# Varying an antibody Fv against a helix-turn-helix transcriptional regulator

Target, a helix-turn-helix transcriptional regulator from Deinococci: MTHADDPSRTDPKGNGGKPEQKRVDQDKPLYVISVAAELVDMHPQTLRLYERKGLIEPSRSAGKTRLYSQRNIEQLREIRRLTQELGVNLAGVEEIIRLRQRLDELQSNMEGRISTLQSQLSDHMADLWQRMLPAPEDSEPEEE

Starting Fv, with heavy (HC) and light (LC) chains each numbered sequentially: VH: EVTLKESGPALVKPTQTLTLTCTFSGFSLSDSGDMFGWIRQPPGKALEWLANIILPDYENYNPSLKNRLTISKDTSKNQVVLTMTNMDPVDTATYYCARIDASLRIVWGQGTMVTVSS VL: DIQMTQSPSSLSASVGDRVTITCLASEDIDDYLAWYQQKPGKAPKLLIYAADSLESGVPSRFSGSGSGTDYTLTISSLQPEDFATYYCQQRFSGPWTFGGGTKVEIK

Folding the sequences together gives this model.
């Protein structure tokens, strides 16, 4: 992936100082397997195993090599925590990851519903405001 | 269209610290996802990977040399720098810098010969 | 570290010969293998990446094959400009280790 492998990887370059754009990089594919493995202190074969089991979904550079995002790195660190700190076997890790994904989906759905209700409330408030204005026949006309 | 140029001393005395600079043109180090590295080749011997850096600040070192190597970047100058401490005559080699993109394609510099002798 | 064992260390061949160079990894490297050509006094040149993908501008007589731990570079019909030293490199696990090289010489 040229420039990174699409020359139009298309970050308009290090603009530096934009307050919010760092959070957008969570899903950007950045790391080849050897680097991802080092970042999480795992063997690359373990990363292959986790991909095969559906625990992580890295992207492919030009259809050939795996690229891992920062989100993939965080997922791998959580798997490491579950296995090493909590002693969870891999089957348990699979279930925990599945449950977390379900919780995230539910949270996203709830946030979307809240946003819709907020928009509907805003529309309703605007409608009430319109109905509180004097009718054109009963109000003094604006000067012409 | 990416080009790389190594610069640094051609002669270093034993125990001194070697500092090599790789200057890039044709792209900007501020872009994420790029990997930059240093490789050496002793005369008549195989290539040996020394260190690499990936933006923003991941560094990886050859374990046999880890305590002697530091790799860093200077994005404002479009440079990657290698420092190697406690040089010994066995470290005499041609030193290359390289840029590796996310597709694992590589561009090499021309190399700079470093001789370590008393 | 993943060790890369490259064979042969040298070979003699004539123009037009088919040349095969092998590279064995000490563990499965999942096709994260590159092949380089190096001529005396020059930087290495990438020929093949991802085990079998031909780099732009490299003649089609070069090909890579293999999987797992066993990888092969093939030159189907050796040309005068192909006399050089060839290296494999794994990029699966850090450090990215090189094979010992194969010197291809004029017979």
């Amino acid at each position: 992936m040229t420039h990174a492998d699409d020359p139009s990887r298309t970050d308009p370059k290090g603009n530096g100082g934009k307050p919010e754009q760092k959070r957008v990089d969570q899903d950007k594919p950045l790391y080849v397997i050897s680097v991802a493995a080092e970042l999480v202190d795992m063997h690359p074969q373990t990363l292959r195993l986790y991909e095969r089991k559906g625990l992580i979904e890295p992207s492919r550079s030009a259809g050939k090599t795996r690229l891992y995002s920062q989100r993939n790195i965080e997922q791998l660190r959580e798997i490491r925590r579950l296995t090493q700190e909590l002693g969870v076997n891999l089957a348990g890790v699979e279930e925990i990851i599945r449950l977390r994904q379900r919780l995230d989906e539910l949270q996203s759905n709830m946030e979307g519903r809240i946003s819709t209700l907020q928009s509907q409330l805003s529309d309703h408030m605007a409608d009430l405001w319109q109905r509180m204005l004097p009718a054109p026949e009963d109000s003094e006309p604006e000067e012409e | 269209e990416v080009t790389l140029k190594e610069s640094g001393p051609a002669l270093v005395k034993p125990t001194q610290t070697l500092t090599l600079t790789c200057t890039f043109s044709g792209f900007s180090l501020s872009d994420s996802g790029d990997m930059f590295g240093w490789i050496r080749q002793p005369p008549g011997k195989a290539l040996e990977w020394l260190a690499n850096i990936i933006l923003p600040d991941y560094e990886n070192y050859n374990p046999s040399l880890k305590n002697r190597l530091t790799i860093s970047k200077d994005t404002s100058k479009n440079q990657v720098v290698l420092t190697m401490t406690n040089m010994d005559p066995v470290d005499t080699a041609t030193y290359y810098c390289a840029r590796i993109d996310a597709s694992l394609r590589i561009v090499w510099g021309q190399g700079t010969m470093v001789t370590v002798s008393s | 570290d993943i060790q890369m064992t490259q064979s042969p260390s040298s070979l003699s061949a004539s123009v037009g010969d088919r040349v095969t160079i092998t590279c064995l990894a000490s563990e499965d490297i999942d096709d994260y293998l590159a092949w380089y050509q190096q001529k005396p006094g020059k930087a290495p040149k990438l020929l093949i990446y991802a085990a079998d993908s031909l780099e732009s501008g490299v003649p089609s007589r070069f090909s890579g094959s293999g999987s797992g731990t066993d990888y092969t570079l093939t030159i189907s019909s050796l040309q005068p400009e192909d006399f050089a030293t060839y290296y494999c490199q794994q990029r699966f696990s850090g450090p990215w280790t090189f094979g010992g090289g194969t010197k291809v010489e004029i017979k």

All structures and effects on binding were computed rather than measured.

## 1. HC S30G

HC S30, in CDR-H1, had no steady contact with the target. The predicted change in binding for S30G was negligible. Glycine made no lasting contact either, which probably explains the result. The starting Fv remained the working design.

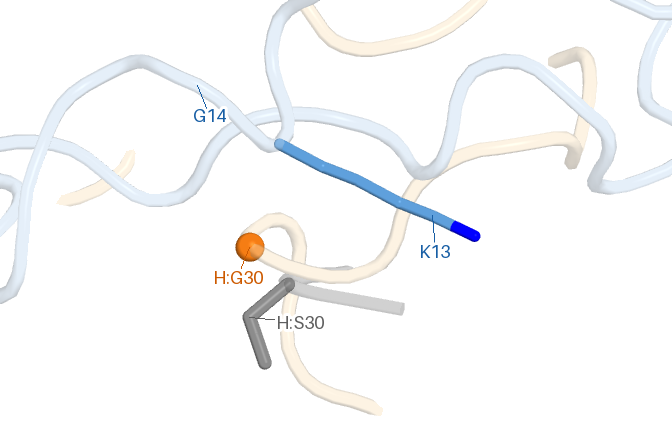
HC S30G is shown with target K13 and G14, with the old side chain in gray, the new in orange and the target residues in blue. These views use one predicted model apiece and draw its polar contacts as dashes; the text follows the consensus of the predictions, so the two can differ.

## 2. HC A102V + HC L104G + LC F92M

In CDR-H3, HC A102 made a backbone hydrogen bond to target S61, and HC L104 lay against target V32 and T65. LC F92, in CDR-L3, contacted target I33, P44, Q45 and R48. Introducing the three substitutions decreased the predicted affinity, and they were dropped.

The variant could not be placed reliably on the target. Losing the leucine side chain and the aromatic ring may have removed useful nonpolar packing.

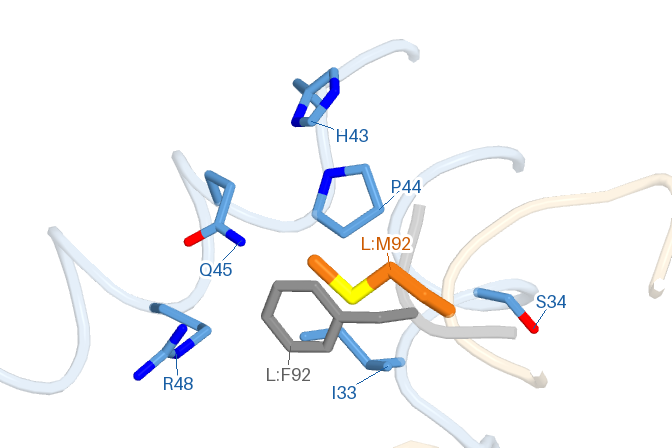
LC F92M is shown with target I33, P44, Q45 and R48.

## 3. HC Y58E + HC D101K + HC L104G

HC Y58, in CDR-H2, rested on target E38 and L39. In CDR-H3, HC D101 had no steady partner, while HC L104 covered target V32 and T65. Computationally, this variant bound less favorably than the working design and was set aside.

Its binding geometry was uncertain. A glutamate near target E38 could be repelled, and glycine cannot replace leucine's packing, but neither effect was isolated.

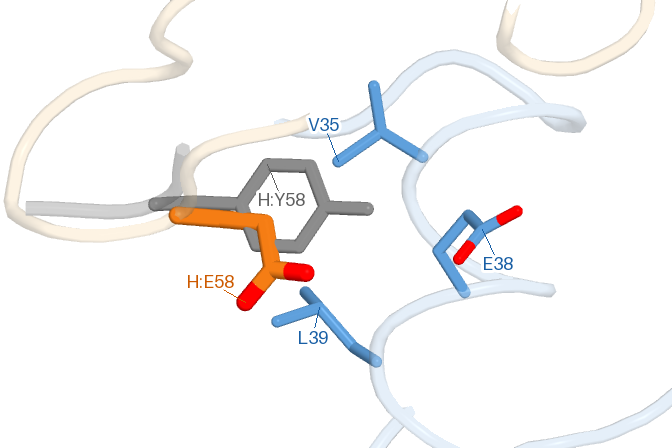
HC Y58E, laid onto the earlier design's pose, is shown with target V35, E38 and L39.

## 4. HC F27T + HC G33S + HC N60S

In CDR-H1, HC F27 made no steady contact and HC G33 grazed target L30. HC N60, in CDR-H2, only brushed target E38. Together, the substitutions improved the predicted affinity, and this variant became the working design.

The pose shifted, and HC S60 hydrogen-bonded to target E38. HC T27 had no steady partner, and HC S33 lightly touched target K28 and L30. A hydroxyl suits a carboxylate, so the new bond is a plausible cause, although the other substitutions may have contributed.

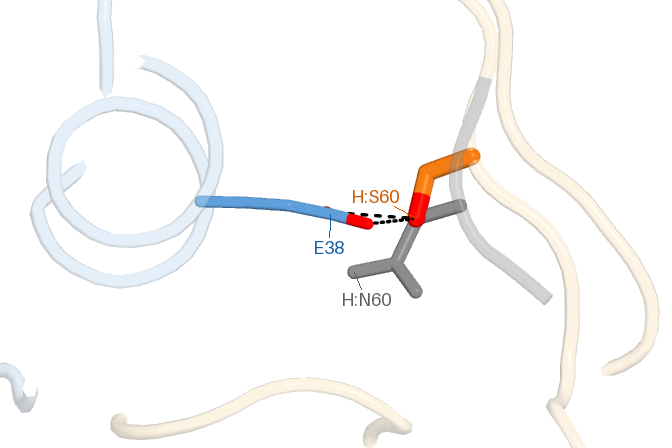
HC N60S is shown with target E38.

## 5. LC S53N

LC S53, in CDR-L2, had marginal contact with target K64. Relative to the working design, S53N strengthened the modelled association and was carried forward. The asparagine merely grazed target G63, so the contacts do not explain the gain.

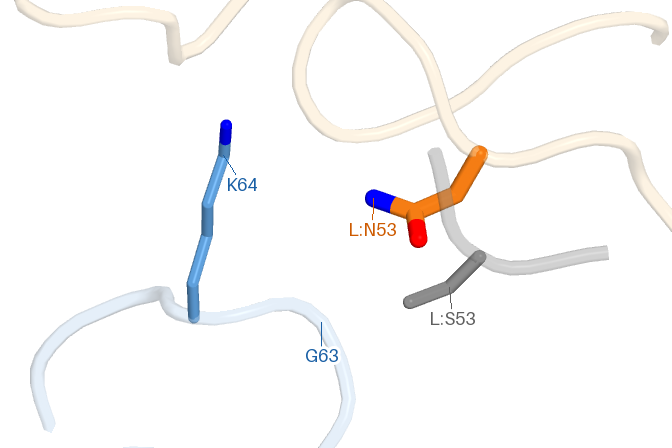
LC S53N is shown with target G63 and K64.

## 6. LC D30E

LC D30, in CDR-L1, lay against target R48 and formed salt bridges with target R48 and R66. The predicted effect of D30E was a decrease in binding, so aspartate stayed.

Glutamate kept the contacts with target R48 but paired with target R52 in place of R66. Nearby LC D28 also lost its salt bridge to target R48. With the charge unchanged, the extra methylene probably upset the geometry of this network.

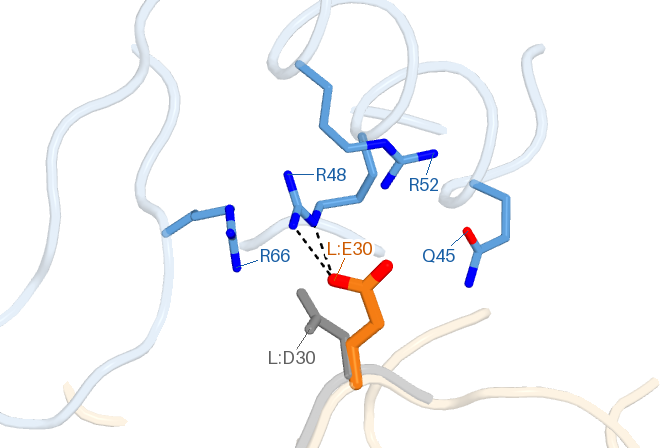
LC D30E is shown with target Q45, R48, R52 and R66.

## 7. HC L104Y + LC D30E + LC Y32K

HC L104 contacted target V32 and T65, and LC D30 bridged target R48 and R66. LC Y32, in CDR-L1, packed against target I33 and T65 and hydrogen-bonded to the backbone of target R66. Introducing these substitutions greatly decreased the predicted affinity, and none was kept.

No reliable pose emerged. D30E had already been unfavorable alone. In addition, tyrosine may have crowded the leucine's site, and lysine would have replaced an aromatic ring with a positive charge near target R66.

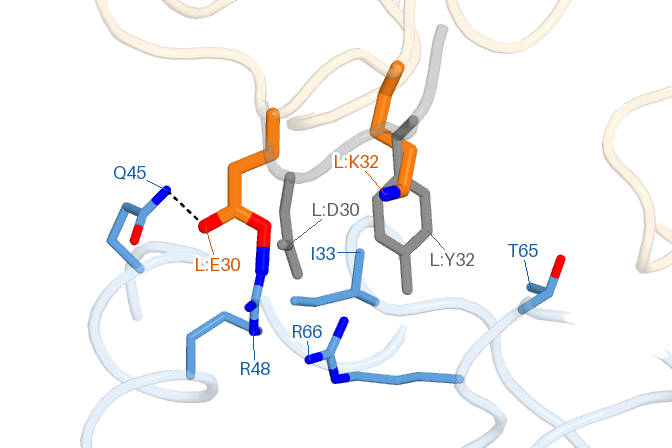
LC D30E + LC Y32K is shown with target I33, R48, T65 and R66.

## 8. HC S60N + LC F92Y + LC S93Q

HC S60 hydrogen-bonded to target E38. In CDR-L3, LC F92 contacted target I33, P44, Q45 and R48, and LC S93 touched target P44. Computationally, the variant bound far less favorably than the working design and was discarded.

LC Y92 gained a hydrogen bond to target R48 and LC Q93 one to target H43. However, the ring no longer packed against target Q45, LC D28 lost its backbone bond to that residue, and HC N60 scarcely reached target E38. These losses apparently outweighed the new bonds.

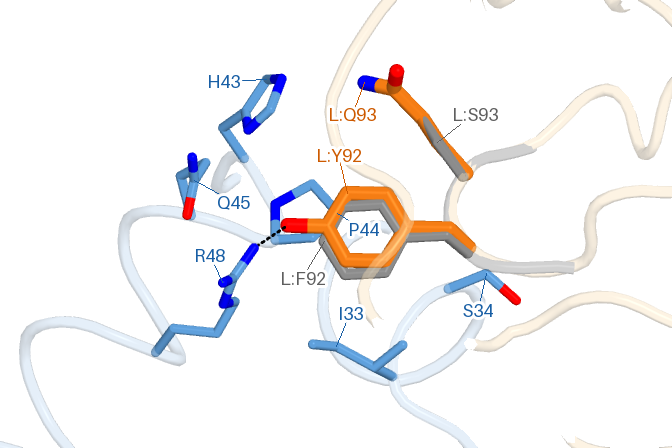
LC F92Y + LC S93Q is shown with target H43, P44, Q45 and R48, with the old binder laid onto the new pose.

## 9. HC S103N

HC S103, in CDR-H3, skimmed target S61, A62, G63 and T65. With S103N, the predicted affinity was essentially conserved, and serine stayed.

Asparagine hydrogen-bonded to target S61 and the backbone of target A62 and G63, but HC I54 lost its packing against target V35. The gains and the loss may have cancelled.

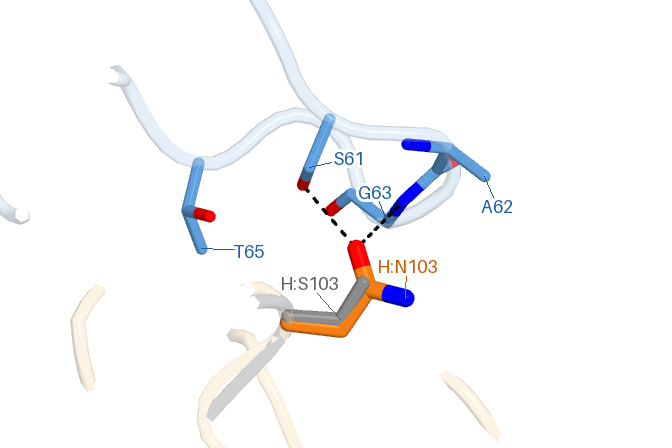
HC S103N is shown with target S61, A62, G63 and T65.

## 10. HC L104A + LC F92L

HC L104 sat against target V32 and T65, and LC F92 against target I33, P44, Q45 and R48. Relative to the working design, this pair sharply weakened the modelled association and was dropped.

The pose was too uncertain to assign contacts. Both replacements were nonpolar but smaller, suggesting that size and shape mattered at one or both sites.

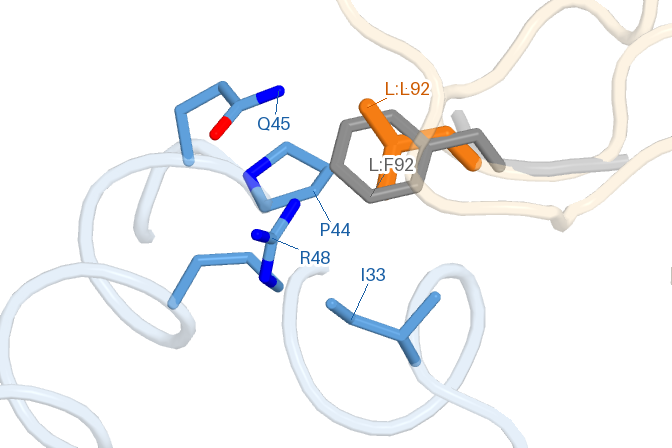
LC F92L is shown with target I33, P44, Q45 and R48.

## 11. HC D57G + LC D30E + LC F92V

HC D57, in CDR-H2, had no steady partner. LC D30 paired with target R48 and R66, while LC F92 covered the patch around target P44. The predicted change was a large decrease in binding, and the working design stood.

The complex could not be modelled with confidence. Valine probably filled the ring's site poorly, compounding the known penalty of D30E, though an effect of glycine on the loop cannot be excluded.

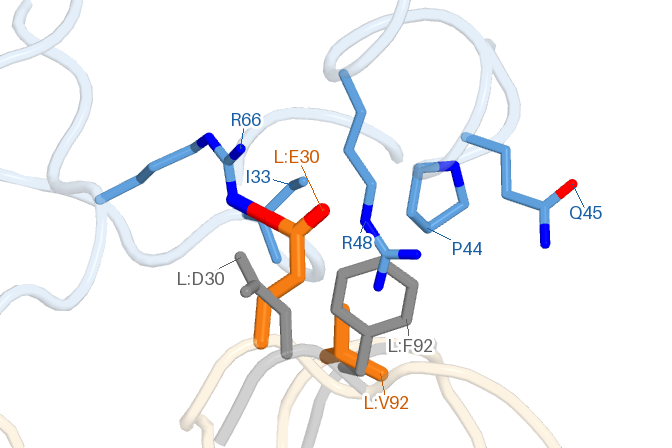
LC F92V + LC D30E is shown with target I33, P44, Q45, R48 and R66.

## 12. HC S103E + LC E27D

HC S103 lightly touched target S61, A62, G63 and T65, and LC E27, in CDR-L1, hydrogen-bonded to target H43. Introducing the pair decreased the predicted affinity, so neither was retained.

HC E103 made hydrogen bonds like those of asparagine in variant 9 and packed against target S61 and A62. The shorter LC D27 lost hold of target H43. That loss, or the cost of partly burying the new glutamate, may explain the decline.

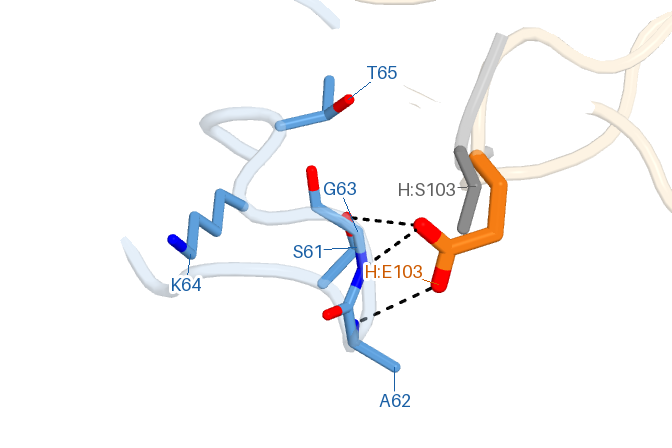
HC S103E is shown with target S61, A62, G63, K64 and T65.

## 13. LC S93L

LC S93 rested against target P44. Computationally, the S93L variant bound comparably to the working design and was not adopted. Leucine reached both target H43 and P44, but the extra packing seemed to add little.

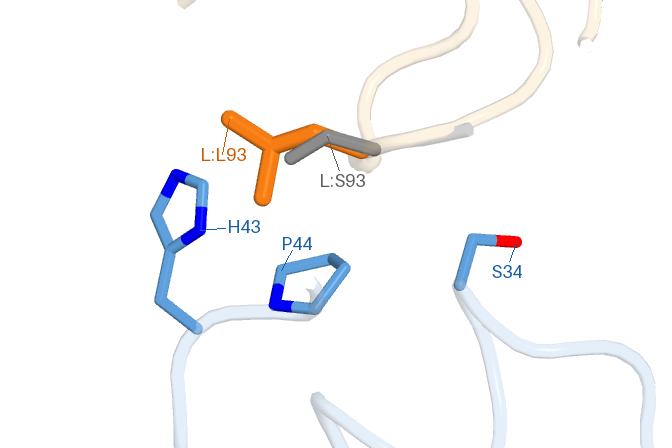
LC S93L is shown with target S34, H43 and P44.

## 14. HC S33G + HC A102R

In the working design, HC S33 now had no steady contact, and HC A102 lay against target L67. The two substitutions gave an improved predicted affinity and were carried forward.

The restored HC G33 grazed target L30. HC R102 packed against target L30 and L67 and hydrogen-bonded to the backbone of target P29. Arginine's long aliphatic stem and polar tip plausibly outweighed repulsion from nearby target K28, although A102R was not tested alone.

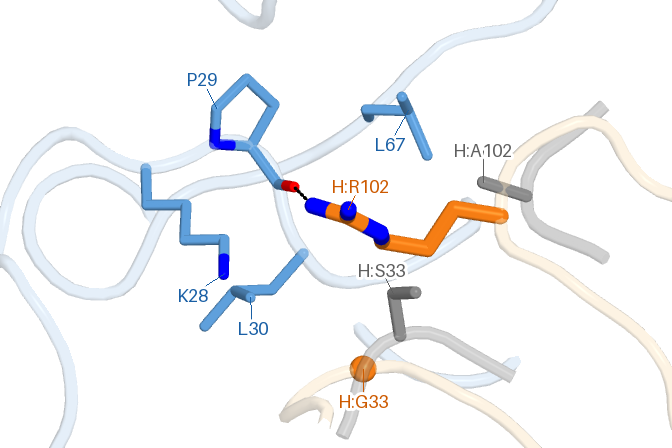
HC A102R + HC S33G is shown with target K28, P29, L30 and L67.

## 15. HC R102W + LC D28A

HC R102 engaged target P29, L30 and L67. LC D28, in CDR-L1, made a backbone hydrogen bond to target Q45 and a salt bridge to target R48. Relative to the working design, the pair greatly weakened the modelled association and was rejected.

The pose shifted, and HC W102 retained only the contact with target L67. LC A28 kept the backbone bond but could not form the salt bridge, and LC Y32 lost a hydrogen bond to target R66. Losses on both chains probably contributed.

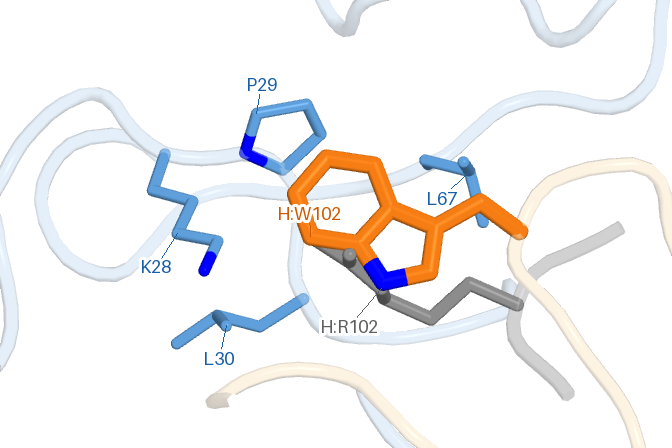
HC R102W is shown with target K28, P29, L30 and L67.

## The final design

Variant 14 was the best overall, differing from the start by HC F27T + HC N60S + HC A102R + LC S53N. It was predicted to bind far better than the starting Fv, and its interface was modelled with confidence.

Final sequence: VH: EVTLKESGPALVKPTQTLTLTCTFSGTSLSDSGDMFGWIRQPPGKALEWLANIILPDYESYNPSLKNRLTISKDTSKNQVVLTMTNMDPVDTATYYCARIDRSLRIVWGQGTMVTVSS VL: DIQMTQSPSSLSASVGDRVTITCLASEDIDDYLAWYQQKPGKAPKLLIYAADNLESGVPSRFSGSGSGTDYTLTISSLQPEDFATYYCQQRFSGPWTFGGGTKVEIK

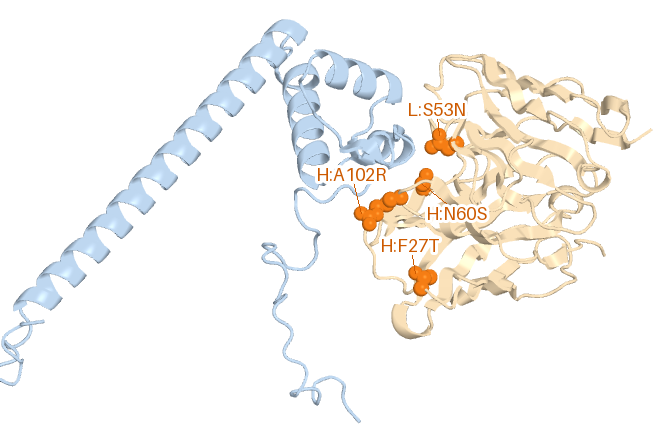
The final complex is shown with the target in pale blue, the binder in pale orange and the side chains that differ from the start as orange spheres.

## What this target wants from a binder

The predictions favored well-fitted nonpolar and aromatic side chains: phenylalanine at LC 92 against target I33, P44, Q45 and R48, leucine at HC 104 against target V32 and T65, and tyrosine at LC 32 beside target I33, T65 and R66. HC Y58 played a similar part at target E38 and L39. Every variant replacing one of these fared worse, though always with other substitutions present. HC I54 and LC W96 added packing but were never varied.

Around this core, the predictions favored aspartates at LC 28 and LC 30 for target R48 and R66. The improved variants also brought in a small hydrogen-bond donor at HC 60 for target E38 and an arginine at HC 102 reaching target P29, L30 and L67. Asparagine was preferred at LC 53 for no evident structural reason.

The predictions argued against shrinking the core side chains, lengthening the acid at LC 30 or disturbing the contacts with target Q45 and R48. Extra contacts at HC 103 or LC 93 brought no predicted gain by themselves, so a new contact is best judged together with what happens across the rest of the interface.